# Interface substitutions in a minibinder against fast-type myosin-binding protein C

The target was a domain of fast-type myosin-binding protein C, a thick-filament protein of skeletal muscle. Its site combined exposed hydrophobic side chains, basic residues and accessible backbone groups.

Target sequence: GSSGSSGAEEPTGVFLKKPDSVSVETGKDAVVVAKVNGKELPDKPTIKWFKGKWLELGSKSGARFSFKESHNSASNVYTVELHIGKVVLGDRGYYRLEVKAKDTCDSCGFNIDVEAPR

Starting 84-residue helical binder: MDEKEIKEIKKELEDMIYLYFRAQEKIANIKDFKRLEKLQKVLDKMYDFMYEVKKKLKEGNIKLKDYRKEFDEYRDFAEKIIRQ

Backbone model:
């Protein structure tokens, strides 16, 4: 572990586009999109989405939650999406996206704001 | 610590996470905002409880009996919502 591991410089992130925070009405669908630079990764990444800091979204989250990944091999860019159908008040708050490949790990946060219909 | 008990608490937590999301789905169509807000407040507390259990599991210093009442109450709450 040399001075490079000390955080003397901000690490180069793997995100070409970080998720934007979104605002959505209850009952509508929310879509959050990010783009990941495969050139910064040693191999195909594992993508995880979290509600809050800890609660991984996945098969136990249910049918309202879906996850899309695609890869453009020419540019080596991964497009990753979180889809939440029929958004409810409880979907509001902080979310985290994690990208991991071997020793490379990066994450970022975003917010989903939920509006009552009127 | 008791490996069997930790495994049981992990299973309880995973079941609780499942119920939490199913209850969230069920209340999605509730039109009465006052009722929705009341139910959501309890689900928010359920989320906080699950987070506390998750943290205690990482520490390895947890007994199921210390959380049995809360597990049972949240399960009953969520199952009642899901049945409706």
């Amino acid at each position: 572990g040399s001075s490079g591991s000390s955080g003397a410089e901000e690490p180069t992130g793997v995100f070409l586009k970080k998720p934007d925070s979104v605002s959505v009405e209850t009952g509508k669908d929310a879509v959050v999109v990010a783009k990941v630079n495969g050139k910064e990764l040693p191999d195909k990444p594992t993508i995880k989405w979290f509600k809050g800091k800890w609660l991984e979204l996945g098969s136990k989250s249910g049918a309202r939650f879906s996850f899309k990944e695609s890869h453009n091999s020419a540019s080596n860019v991964y497009t990753v999406e979180l889809h939440i159908g029929k958004v409810v008040l409880g979907d509001r708050g902080y979310y985290r996206l994690e990208v991991k490949a071997k020793d490379t790990c990066d994450s970022c946060g975003f917010n989903i704001d939920v509006e009552a219909p009127r | 610590m008791d490996e069997k008990e930790i495994k049981e608490i992990k299973k309880e937590l995973e079941d609780m996470i499942y119920l939490y999301f199913r209850a969230q789905e069920k209340i999605a169509n509730i039109k009465d905002f006052k009722r929705l807000e009341k139910l959501q407040k309890v689900l928010d507390k359920m989320y906080d409880f699950m987070y506390e259990v998750k943290k205690k599991l990482k520490e390895g210093n947890i007994k199921l009996k210390d959380y049995r009442k809360e597990f049972d109450e949240y399960r009953d709450f969520a199952e009642k919502i899901i049945r409706q």

Binder helix 1 lay against target W54, L55, L57 and F65, while helix 2 ran from target L89 to W54. Each round modified the baseline, the best design up to that point. All structures, gains, losses and neutral effects described here were computed rather than measured.

## The surface around target W54 and L55

In round 1, our calculations indicated that Y20L/F21V strongly disfavored complex formation. On helix 1, Y20 had hydrogen-bonded to target K51, and F21 had covered target L55, L57, K60, S61 and F65. The variant could not be placed reliably; the smaller side chains may have left this surface underfilled.

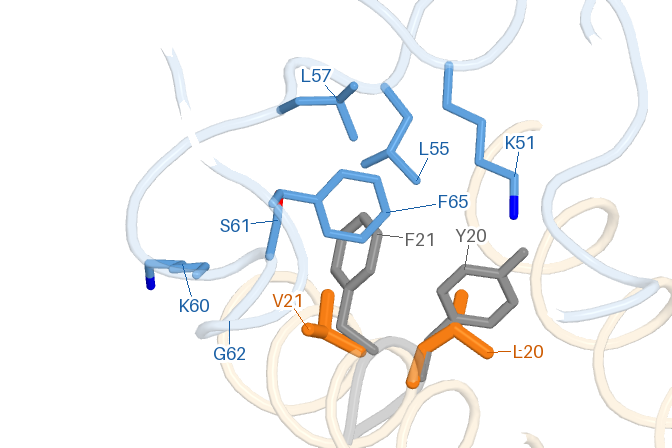
Y20L/F21V laid onto the earlier pose near target K51, L55 and F65, with old side chains gray, new ones orange and target residues blue. The close-ups each come from a single predicted structure, whose polar contacts are dashed; the text follows the consensus of the predictions, so the two can differ.

With I17F introduced in round 2, predicted affinity fell sharply. Binder I17 had rested against target W54 and L55. No dependable binding mode emerged, possibly because a rigid ring was too bulky there.

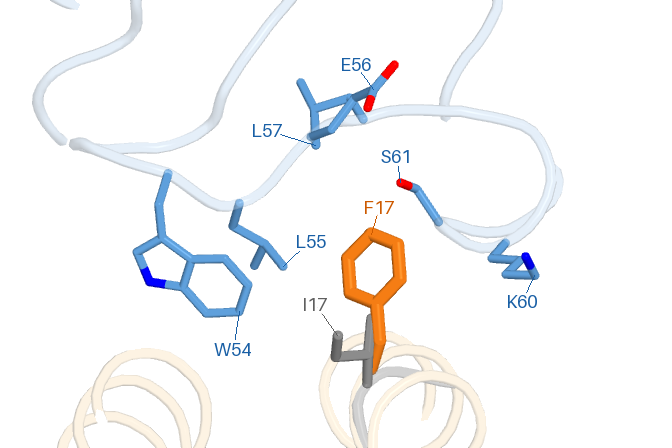
I17F beside target W54, L55 and K60.

The R22L/Y47D variant of round 3 was expected to bind far more weakly than the baseline. Binder R22 had hydrogen-bonded to the backbone of target K60 and S61, and binder Y47 to target W54 and the K51 backbone. Neither replacement seemed able to reproduce those bonds, although the variant's placement was uncertain.

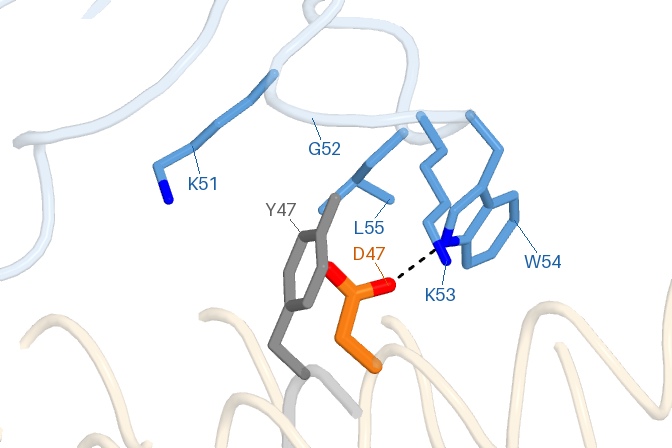
Y47D near target K51, W54 and L55.

## The edge at target L89

For E37L, in round 4, the predicted outcome was a gain of affinity. On helix 2, E37 had lacked a stable partner, whereas leucine grazed target L89, and binder Q24 replaced Q40 in packing against target G90. A nonpolar side chain of this reach may have suited the hydrophobic edge. E37L entered the baseline.

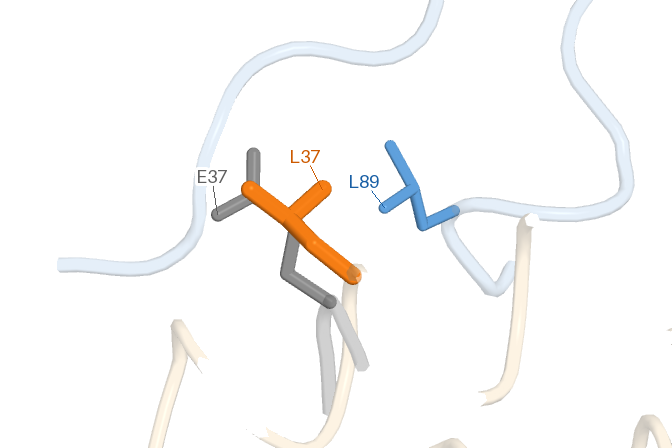
E37L next to target L89.

## Helix 1 and the target segment from K51 to F65

Round 5 examined F21Q/Q24N, which greatly lowered modelled affinity. Binder Q21 only brushed the surface that phenylalanine had covered, N24 lost contact with target G90, and binder Y20 lost its bond to target K51. Reduced hydrophobic burial was plausible, but the two effects were not separated.

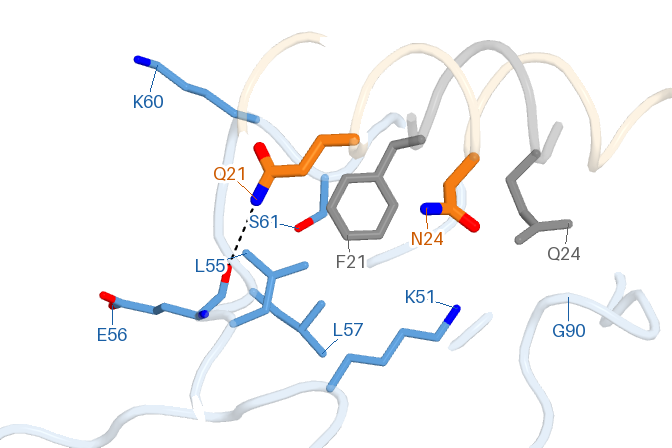
F21Q/Q24N with target L55, S61 and G90.

Calculations for round 6 indicated that E14Q/F21H disfavored association. Binder H21 retained target S61 but gave up L55, L57 and F65, suggesting that a smaller, polar ring matched this patch poorly. Binder Q14 lost a marginal contact with target K60.

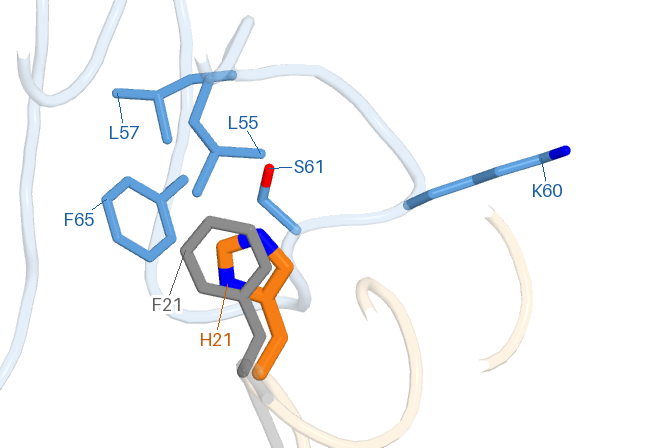
F21H among target L55, L57, S61 and F65.

With E14K/F21Y in round 7, computed affinity dropped steeply. Tyrosine kept most of the ring's contacts but lost target F65, and binder R22 lost its bond to the target S61 backbone. The added hydroxyl, a positive charge near target K60, or both may have been responsible.

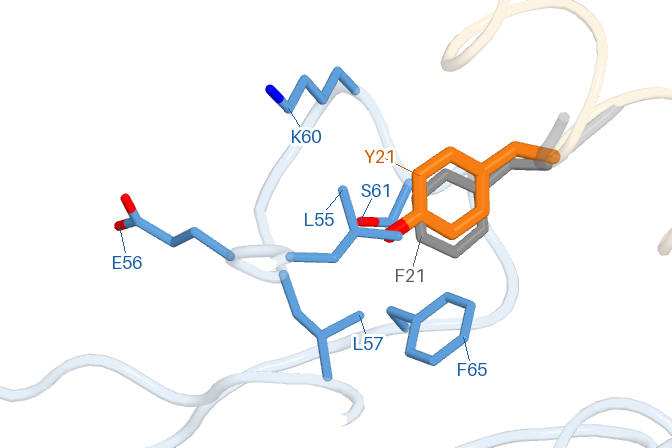
F21Y facing target L55, L57, S61 and F65.

The Y20W/K54N variant of round 8 was predicted to bind more strongly than the baseline. Binder W20 stayed on target L55 without the hydrogen bond to K51, and binder N54 still met target W54. Salt bridges appeared from binder E25 to target R64 and from binder D44 to target R92. These bridges, the larger ring or reduced positive charge could have helped. Both substitutions were carried forward.

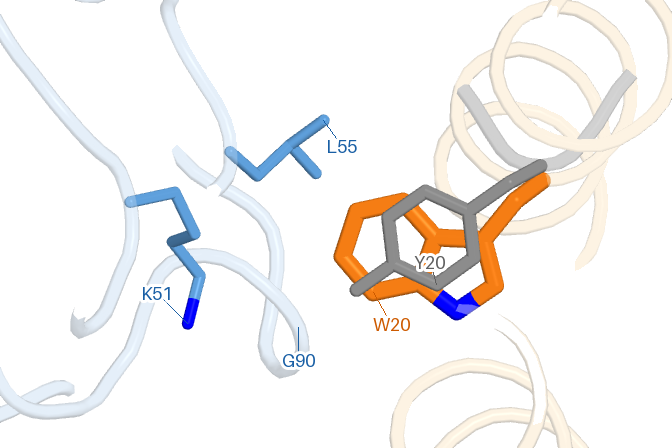
Y20W with target K51, L55 and G90.

For R22E/E25D, in round 9, the prediction was a large loss of affinity. Binder D25 kept the salt bridge to target R64 but no longer packed against it. Binder E22 lost the bonds to the target K60 and S61 backbone, consistent with glutamate lacking arginine's hydrogen-bond donors.

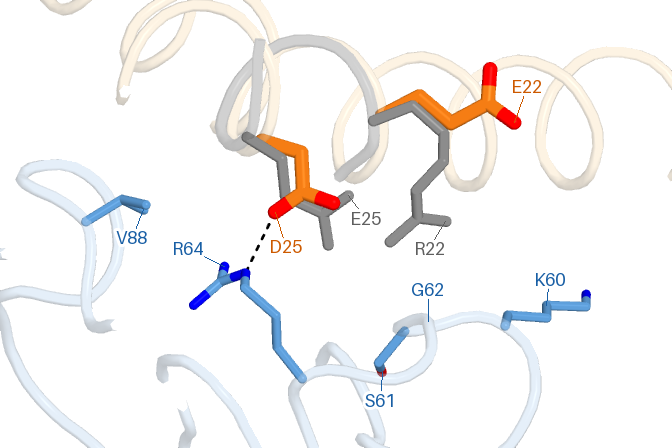
R22E/E25D near target K60, S61 and R64.

## Contacts along helix 2

Round 10 examined Y47E, which lowered predicted affinity. Glutamate formed a salt bridge with target K51 but surrendered tyrosine's hydrogen bonds and its packing against target W54 and L55. Binder W20 also shifted from target L55 to K51. The charge pair apparently could not replace a ring that both packed and hydrogen-bonded.

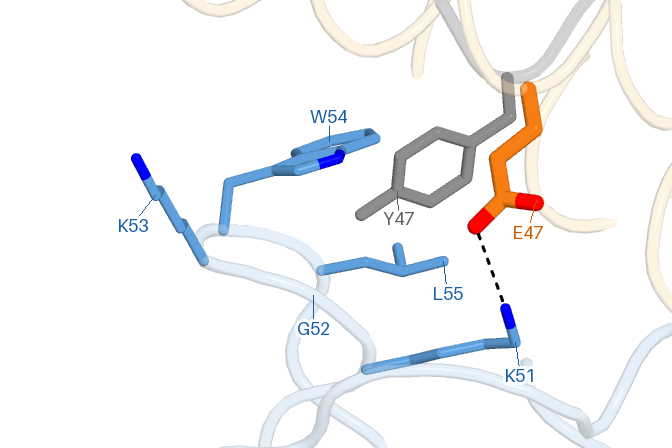
Y47E beside target K51, W54 and L55.

In round 11, our calculations indicated that Q40A strongly disfavored complex formation. Binder Q40 had lain against target L89 and hydrogen-bonded to the G90 backbone, whereas alanine only skimmed L89. The long amide side chain probably anchored this part of helix 2.

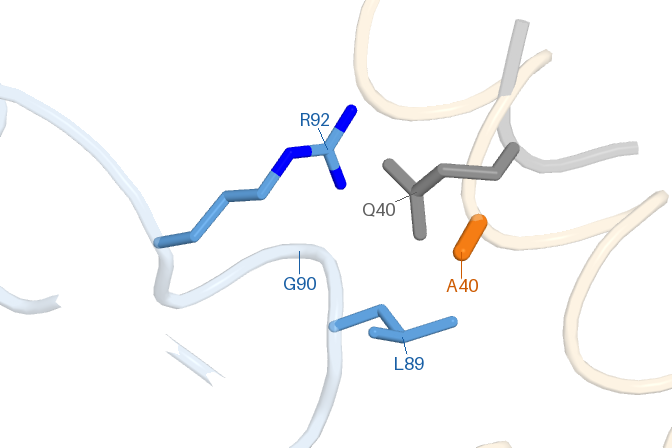
Q40A with target L89, G90 and R92.

With F33Y introduced in round 12, modelled affinity held steady. Both rings contacted target A116, and the hydroxyl seemed to add nothing useful. The baseline retained F33.

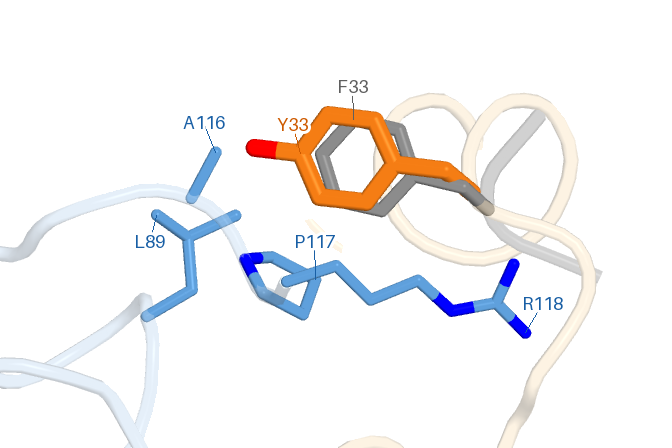
F33Y near target L89 and A116.

## The flanks of the site and the binder's outer surface

The E14Q/A28V variant of round 13 was expected to bind much more weakly than the baseline. On helix 1, V28 still met target V88, but binder Q14 no longer touched target K60, and the bridge from binder E25 to target R64 disappeared. Valine's extra bulk may have disturbed a close fit, although neither substitution was tested alone.

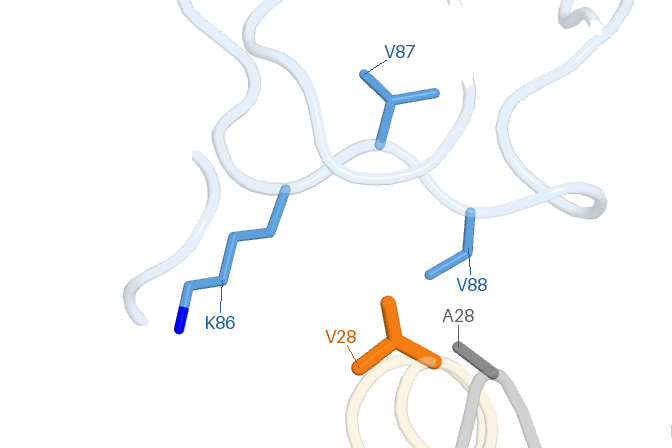
A28V opposite target K86, V87 and V88.

For E25D alone, in round 14, the predicted outcome was a loss of affinity. Aspartate preserved both the packing and the salt bridge with target R64, but binder R22 lost its bond to the target K60 backbone. The shorter acid may have reached its partner at the expense of neighboring geometry.

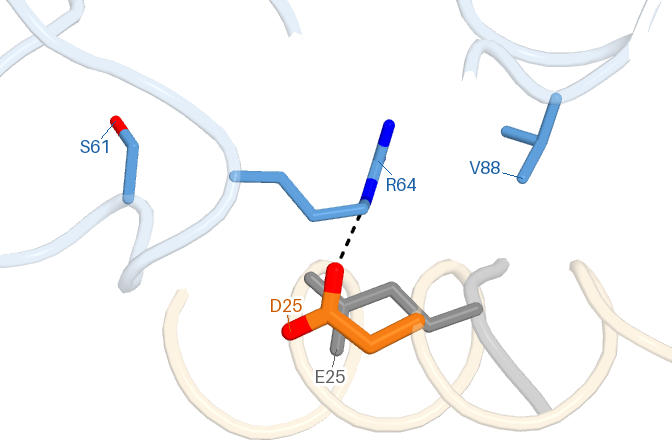
E25D with target S61, R64 and V88.

Round 15 examined E70K, which neither raised nor lowered computed affinity appreciably. This helix 3 position made no persistent target contact with either residue, which probably explained its tolerance of charge reversal. E70 was retained.

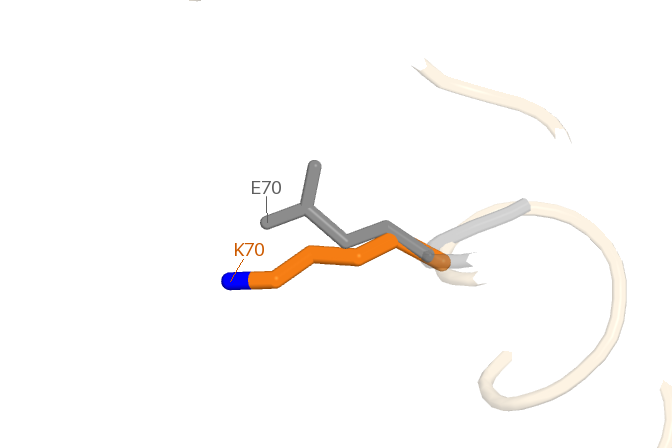
E70K, with no target residue close enough to be drawn.

Calculations for round 16 indicated that L37V disfavored association. Both side chains touched target L89 only lightly, so the contacts did not explain the difference. Valine's shorter reach or lower helix propensity may have mattered.

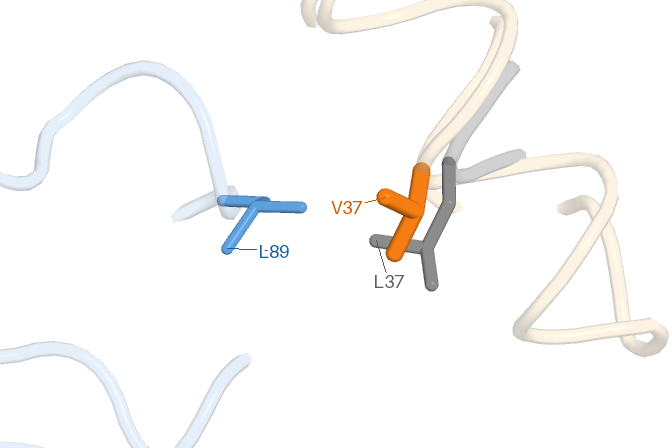
L37V next to target L89.

With I17M/L37A in round 17, predicted affinity fell sharply. Binder I17 had contacted target W54, L55 and K60, while binder L37 had grazed target L89. The variant had no reliable placement, leaving it unclear whether flexible methionine, truncation to alanine or both caused the loss.

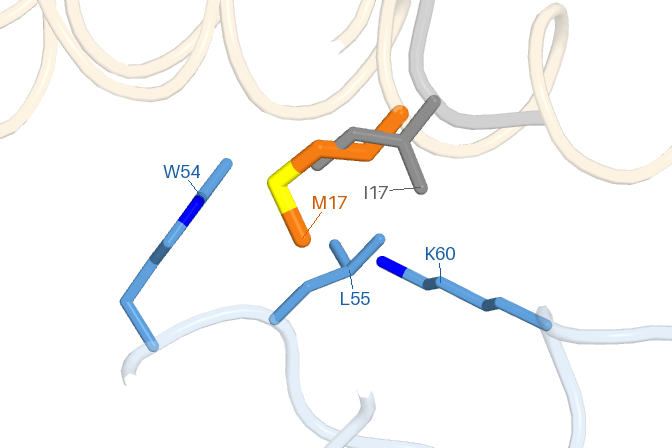
I17M beside target W54, L55 and K60.

The E25D/N54F variant of round 18 was expected to bind more weakly than the baseline. Binder F54 still met target W54, and binder D25 kept only its salt bridge to target R64. Binder N29 gained a hydrogen bond to target K86, while binder A28 left target V88. Because E25D alone had also been unfavorable, the loss could not be assigned to phenylalanine.

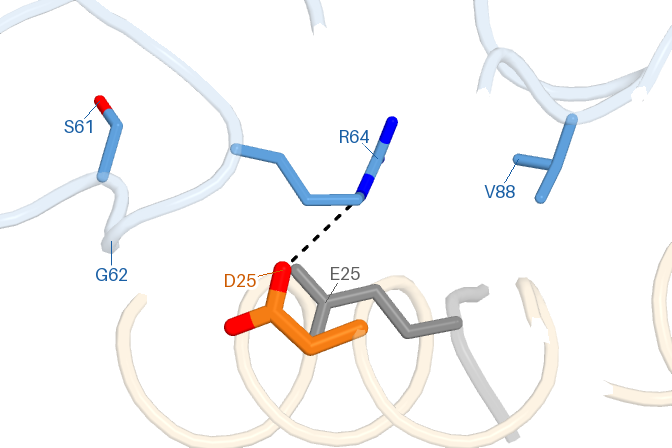
E25D near target S61, G62, R64 and V88.

## The complete interface

The best design was the round 8 baseline, carrying Y20W/E37L/K54N. It was predicted to bind far better than the starting design, through a confidently modelled interface.

Final binder sequence: MDEKEIKEIKKELEDMIYLWFRAQEKIANIKDFKRLLKLQKVLDKMYDFMYEVNKKLKEGNIKLKDYRKEFDEYRDFAEKIIRQ

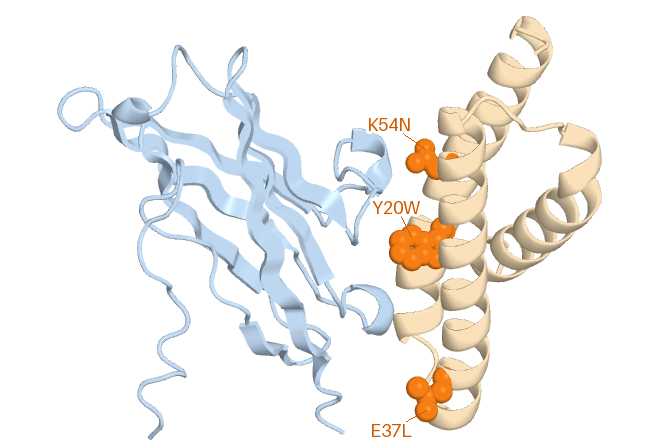
The final complex, with the target pale blue, the binder pale orange and the Y20W/E37L/K54N side chains as orange spheres.

The predictions favored a hydrophobic center, with binder I17 and F21 covering the patch formed by target W54, L55, L57 and F65. Binder W20 and Y47 added aromatic packing against target L55, while binder Y47, M50, Y51 and N54 surrounded target W54. At the edge, the preferred binder had a small A28, a leucine at 37 and either phenylalanine or tyrosine at 33.

The calculations also favored side chains able to hydrogen-bond to the target backbone, namely binder R22, Q40 and Y47. Acidic binder residues E25 and D44 faced target R64 and R92, with glutamate preferred over aspartate at 25. Single substitutions argued against a bulky ring at binder position 17, an acid at 47 and shorter side chains at 25, 37 or 40. Replacing binder F21 or R22, or enlarging A28, was also disfavored, although that evidence came only from paired substitutions.